# Substitutions in an antibody Fv against ketosteroid isomerase

The target is ketosteroid isomerase from Bacteroidota.

Target sequence: MKSNIETIKELYQDFSKGDTNAIKEKFAPDIEWIQMKGFPNGGHHIGFDAILKNVFQNFGDNWTSWAATIDEYVDAGESVFAIGRYKGTYAKTGKSMTSDFAHRYVLKNGKITKFTQYTDTKLVAEVME

Starting Fv, numbered sequentially along each chain: VH: QVQLVQSGAEVKKPGSSVKVSCKASGGTLRLTIISWVRQAPGQGLEYLGWILTRSETPKYNEKFKGRVTITADKSTSTAYMELSSLRSEDTAVYYCARNRLGFFGFTAMDYWGQGTMVTVSS VL: DVVMTQSPLSLPVTLGQPASISCRSSQSLDDDDDSNYLYWFQQRPGQSPRRLIYKTSLIDSGVPDRFSGSGSGTDFTLKISRVEAEDVGVYYCMQSVGGSSTFGQGTKLEIK

Every structure and binding outcome here is a prediction drawn from a modeled interface, not a measurement.

## 1. Heavy L101I

Heavy L101I, when placed in the starting design, unfavorably shifts predicted binding. The original leucine, in CDR-H3, lies against target F59, G60, W63, S65 and W66. Isoleucine is similarly hydrophobic but branches closer to the backbone, which may fit this aromatic surface less well. The mutant has no reliable pose to confirm this, and the starting design remains the current lead.

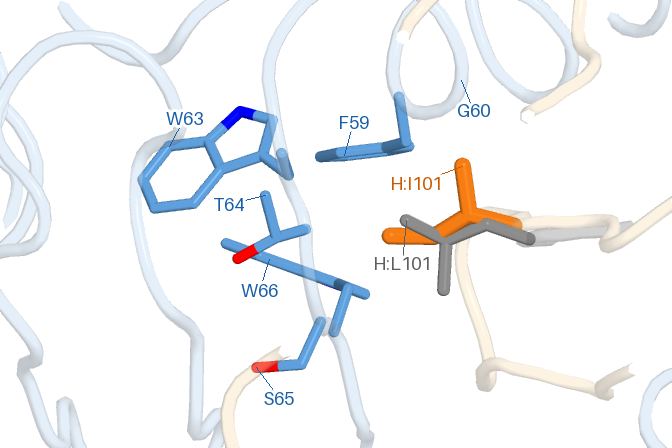
Heavy L101I near target F59, W63 and W66, with the old side chain gray, the new one orange and target residues blue. Each close-up shows one of several predicted models, with close polar atoms joined by dashes; only those that persist from model to model count as bonds in the text.

## 2. Heavy L52Q, R100H and L101Y; light D32Y

This mutant is predicted to bind less strongly than the current lead. In the lead, heavy L52 rests on target N62 and T64, heavy R100 hydrogen-bonds to the target G18 backbone, and light D32 forms a salt bridge with target K87. Losing that charge pair or crowding heavy position 101 could hurt, but the mutant cannot be placed with confidence.

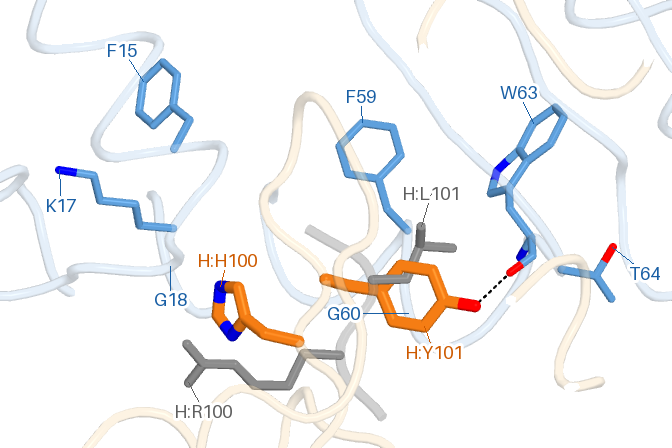
Heavy L101Y and R100H near target K17, G18, F59 and W63.

## 3. Heavy R100K, F104Y and F106K; light D31N

In this mutant, predicted recognition of the target is poorer than in the current lead. Heavy F104 originally sits against target Y12, F15 and H103, heavy F106 grazes target W66, and light D31 has no lasting contact. Adding a hydroxyl and a charge near these aromatic residues may be costly, though no dependable pose emerges to show it.

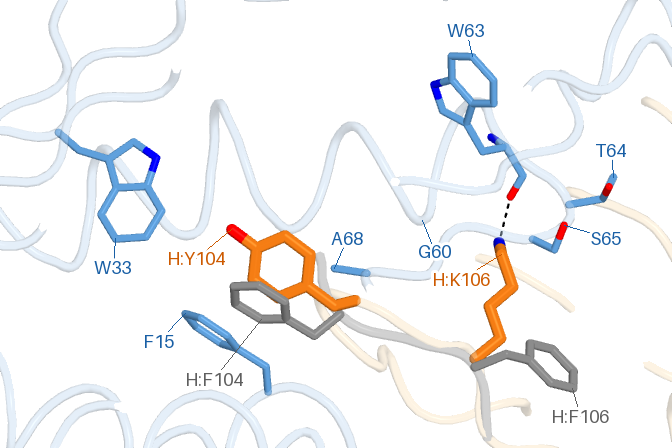
Heavy F104Y and F106K near target F15, W33, W63 and A68.

## 4. Heavy R30S and F104D; light Y54H and G98D

These substitutions, when placed in the current lead, shift predicted binding unfavorably. Heavy R30S removes a positive charge near target K53, and both light positions only brush the target beforehand. Heavy F104D is a plausible cause, since burying a carboxylate beside target Y12 and F15 would strip it of water. It is not tested alone, however, and the new contacts are uncertain.

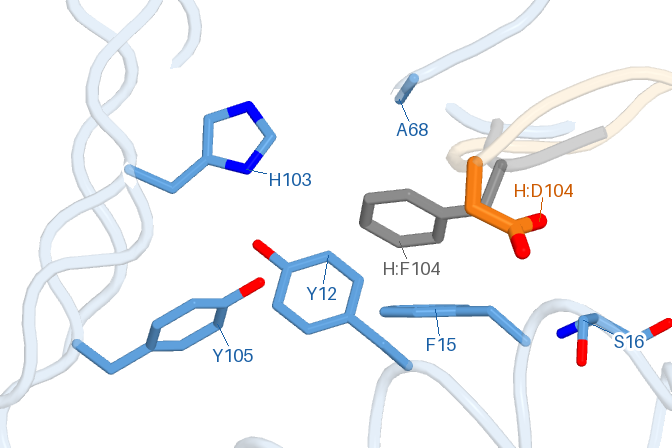
Heavy F104D near target Y12, F15, A68 and H103.

## 5. Heavy L31T, F103S, F104Y and F106R

The mutant is expected to bind less strongly, so the starting design stays. There, heavy L31 touches target Q57, and heavy F103 nestles among target W33, F56, F59, Y86, H103 and F115. Serine is presumably too small and polar to fill that aromatic pocket. With several changes and no settled pose, its share of the loss is unknown.

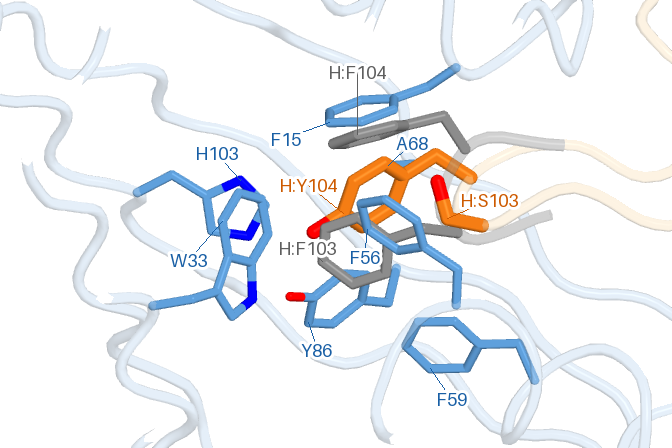
Heavy F104Y and F103S near target F15, W33, F56, F59 and Y86.

## 6. Heavy G102L

In the heavy G102L mutant, predicted recognition is greatly improved over the current lead. Glycine only skims target F56, F59 and W66, whereas leucine packs against target F56 and Q57, apparently covering helical surface that was left bare.

CDR-H1 also engages: heavy L29 meets target L52 and Q57, and heavy R30 hydrogen-bonds to the target K53 backbone. Heavy F104 loses target Y12 and H103. Heavy G102L is carried forward.

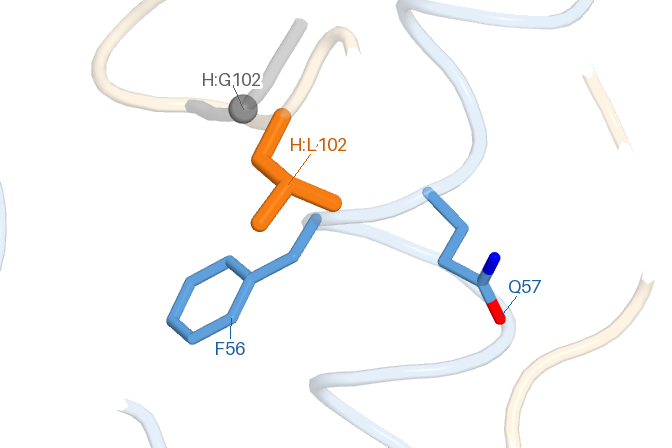
Heavy G102L beside target F56 and Q57.

## 7. Heavy F103Y

Heavy F103Y, when placed in the current lead, favorably shifts predicted binding. The residue keeps target W33, F56 and F59 and adds F15, while giving up Y86, H103 and a backbone hydrogen bond to W66. Nearby, heavy L102 gains target L52, and heavy F104 trades target I23 and F56 for Y12 and W66.

The new hydroxyl has no evident hydrogen-bond partner, so the benefit may come from reseating the loop. This mutant becomes the current lead.

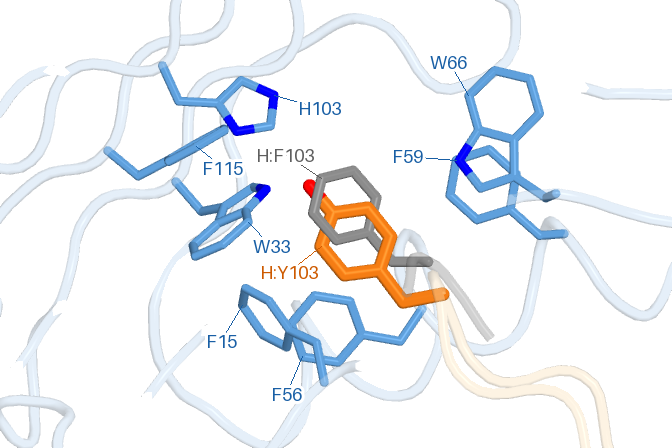
Heavy F103Y among target F15, W33, F56 and F59.

## 8. Heavy I34V, L101I and G105S; light G98D

This mutant is expected to bind less strongly than the current lead. Heavy I101 loses target S65, W66 and the backbone hydrogen bond with G60, while heavy position 34 stays out of contact. Heavy S105 packs against target F15, and light D98 hydrogen-bonds to target S65. These additions may be too little to offset the poorer fit at heavy position 101.

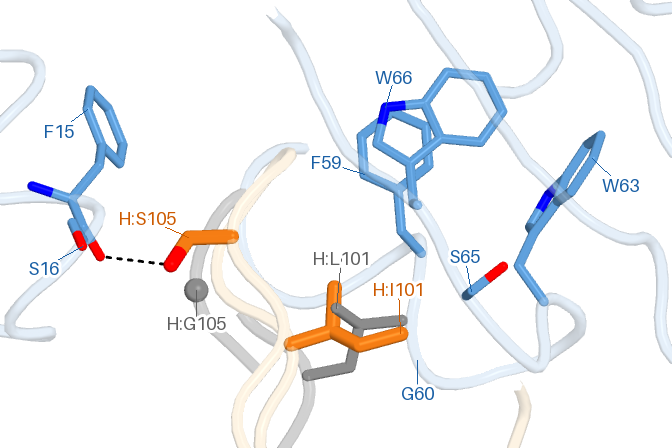
Heavy L101I and G105S near target F15, F59, W63 and W66.

## 9. Heavy S55N, T57Y, L101Q and L102W

Modeled recognition in this mutant is far poorer than in the current lead. Heavy Q101 hydrogen-bonds to the backbone of target F59, W63 and W66, but no longer packs against F59 or W63. Heavy W102 leaves target L52 and Q57 for F15, G18, T20 and I23. In CDR-H2, heavy N55 preserves the bond to target D61, and heavy Y57 exchanges target K92 for T64. The new contacts seem to be poor replacements for leucine packing, although no single cause is isolated.

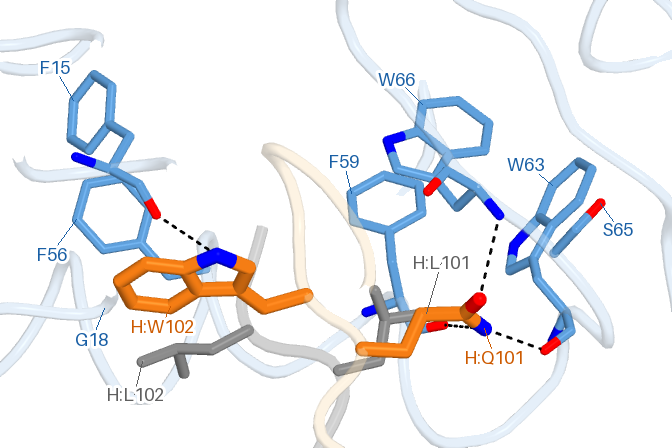
Heavy L101Q and L102W near target F15, F56, F59, W63 and W66.

## 10. Heavy L101N; light D34M, Y54E and G98S

Placed in the current lead, these substitutions shift predicted binding very unfavorably. The light positions make little or no contact before or after. Heavy N101, like glutamine, bonds to the backbone of target F59, W63 and W66, and it loses leucine's packing on those residues. An amide must give up water to make such bonds, so they may repay little of the lost hydrophobic contact.

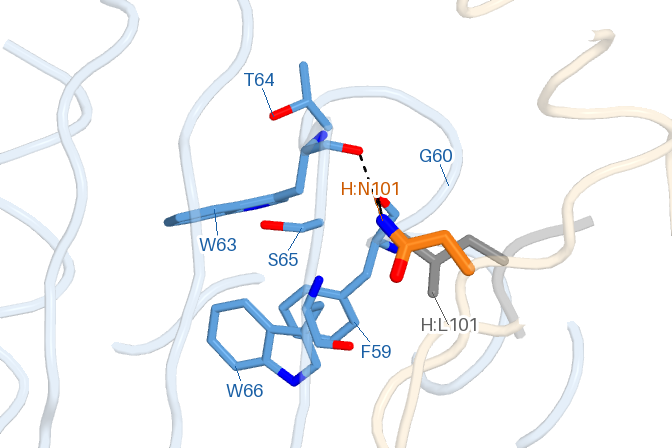
Heavy L101N near target F59, G60, W63 and W66.

## 11. Heavy F104L

The heavy F104L mutant is predicted to bind much less strongly than the current lead. Leucine retains target Y12, F15 and H103 but lacks the ring's contacts with W66, A67, A68 and Y86. Heavy L101 also loses target W63 and S65, suggesting that in this background the smaller side chain loosens the neighboring part of the loop.

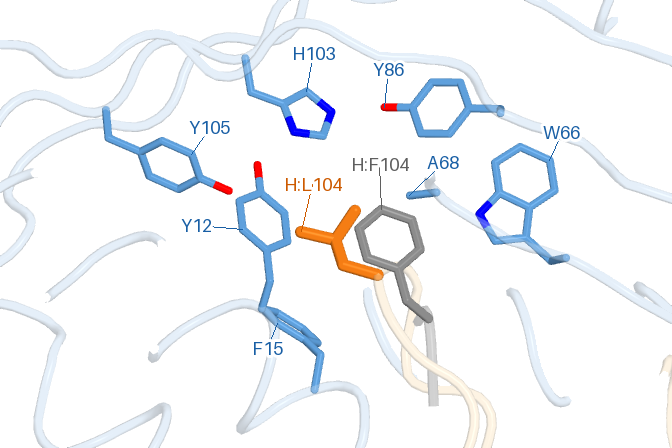
Heavy F104L near target Y12, F15, W66, Y86 and H103.

## 12. Heavy R30S, R54S, T57V and Y103F

In this mutant, predicted recognition is far poorer than in the current lead, and no trustworthy pose is found. In the lead, heavy R30 bonds to target K53 and Q57 and forms a salt bridge with D61. Heavy R54 also touches target D61, and heavy T57 rests on target A91 and K92. Phenylalanine at heavy position 103 gives a defined pose in mutant 6, so the other substitutions probably contribute, perhaps by removing the arginines around target D61.

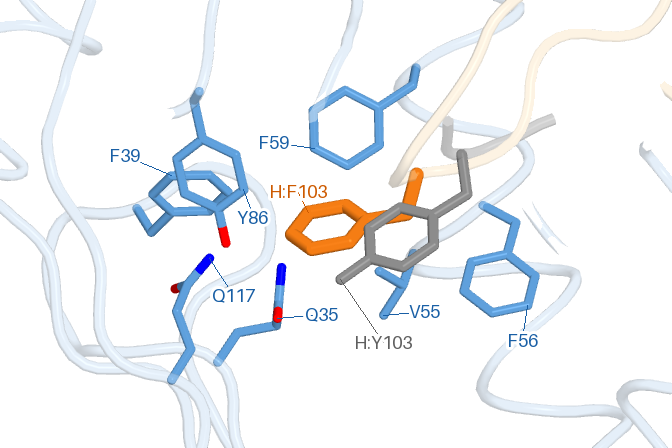
Heavy Y103F near target Q35, F56, F59 and Y86.

## 13. Heavy R30N, L101Q and L102I; light D34F

Introduced into the current lead, this set shifts computed binding unfavorably. Heavy N30 loses the arginine's contacts, and heavy Q101 again exchanges some packing for backbone hydrogen bonds. Heavy I102 keeps target F56 but moves from L52 and Q57 toward F15, G18 and T20, while light F34 scarcely reaches target K87. The overall pose also moves, making individual effects hard to separate.

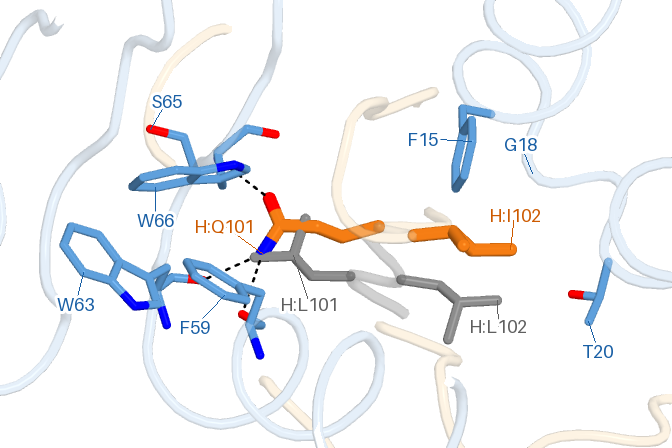
Heavy L101Q and L102I near target F15, G18, T20, F59 and W66.

## 14. Heavy L101I

The heavy L101I mutant, now made alongside heavy L102 and Y103, is expected to bind much less strongly than the current lead. Isoleucine holds target F59, G60 and W66 but loses W63, S65 and the backbone hydrogen bond with G60. Heavy L102 also slips off target L52 and Q57. Since leucine and isoleucine are isomers, this points to a need for shape as well as hydrophobicity.

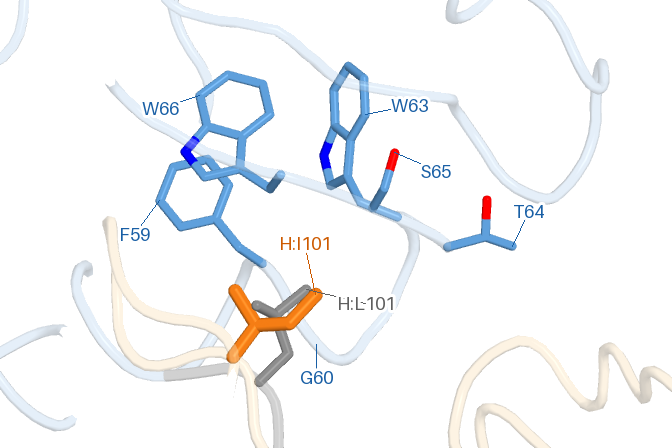
Heavy L101I beside target F59, G60, W63, S65 and W66.

## 15. Heavy L52H and F104L; light D34G and K55D

In this mutant, predicted recognition is improved over the current lead. Where heavy L52 touches target N62 and W63, histidine hydrogen-bonds to the backbone of target G60 and D61 and packs against D61, N62, T64 and A91. Heavy L104 contacts target Y12, F15, A67 and A68, and neither new light residue holds a contact. Elsewhere, heavy R100 gains a bond to the target K17 backbone.

Heavy F104L alone is strongly unfavorable, so its companions appear to compensate. Histidine, a polar ring on a polar patch, is the likeliest contributor but is not tested alone. All four substitutions are carried forward.

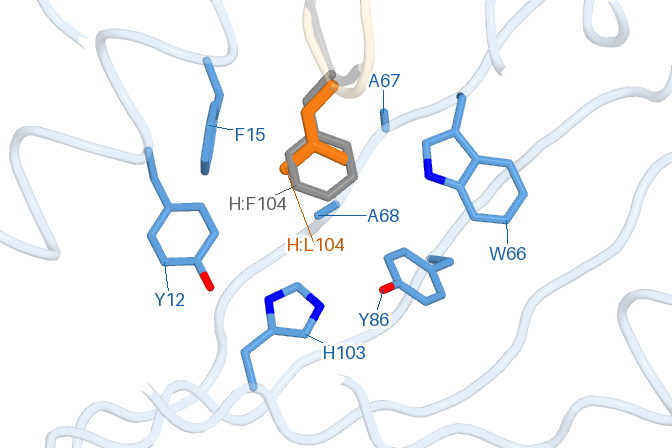
Heavy F104L near target Y12, F15, A67 and A68.

## 16. Heavy R100L

Heavy R100L, when placed in the current lead, unfavorably shifts predicted binding. Leucine touches target G18 but cannot replace arginine's hydrogen bond to the target K17 backbone. Heavy H52 also loses target N62 and A91. A long hydrogen-bond donor may suit this helix end better, and arginine is kept.

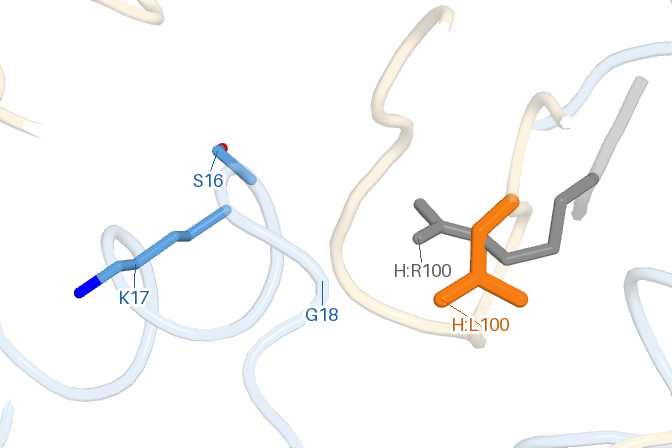
Heavy R100L beside target S16, K17 and G18.

## 17. Heavy L102S

The heavy L102S mutant is predicted to bind far less strongly than the current lead. Serine bonds to the target F15 backbone but abandons the packing on target L52, F56 and Q57. Heavy Y103 also loses its backbone bond with target F56. Like glycine, serine seems too small to cover this helix face, so leucine stays.

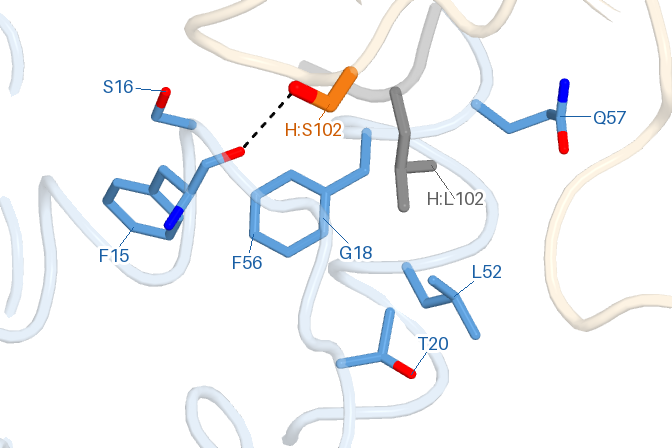
Heavy L102S near target F15, L52, F56 and Q57.

## What this target wants from a binder

The best design is mutant 15, with a confidently modeled interface and far better predicted binding than the start. It carries heavy L52H, G102L, F103Y and F104L, with light D34G and K55D.

Final sequence: VH: QVQLVQSGAEVKKPGSSVKVSCKASGGTLRLTIISWVRQAPGQGLEYLGWIHTRSETPKYNEKFKGRVTITADKSTSTAYMELSSLRSEDTAVYYCARNRLLYLGFTAMDYWGQGTMVTVSS VL: DVVMTQSPLSLPVTLGQPASISCRSSQSLDDDDGSNYLYWFQQRPGQSPRRLIYDTSLIDSGVPDRFSGSGSGTDFTLKISRVEAEDVGVYYCMQSVGGSSTFGQGTKLEIK

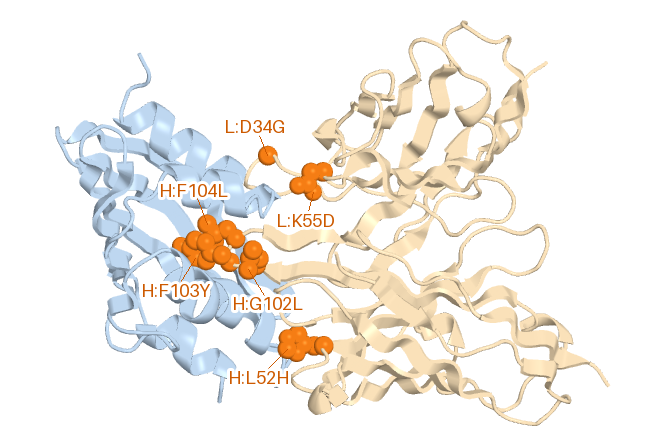
The whole final complex, with the target pale blue, the binder pale orange and side chains that differ from the start as orange spheres.

The predictions favor a hydrophobic CDR-H3 tip shaped to the target's aromatic surface. They prefer leucine at heavy 101, against target F59, W63 and W66, and leucine at heavy 102, against target L52, F56 and Q57. Heavy 103 does best with an aromatic ring beside target W33, with tyrosine ahead of phenylalanine. Heavy 104 suits a hydrophobic residue on target Y12 and F15: phenylalanine wins the direct comparison, and leucine succeeds only with accompanying substitutions.

Around this core, the favored design makes polar contacts. Heavy R30 and R54 pair with target D61, heavy H52 and R100 bond to the target backbone, and light D32 pairs with target K87. Of these, only heavy R100 is tested by a single substitution.

The predictions argue against isoleucine at heavy 101, very small residues at heavy 102, and leucine in place of heavy R100. Mutants that trade the core's packing for side-chain hydrogen bonds also fare worse, so the favored approach is to fill the aromatic surface closely and keep charges and amides at its rim.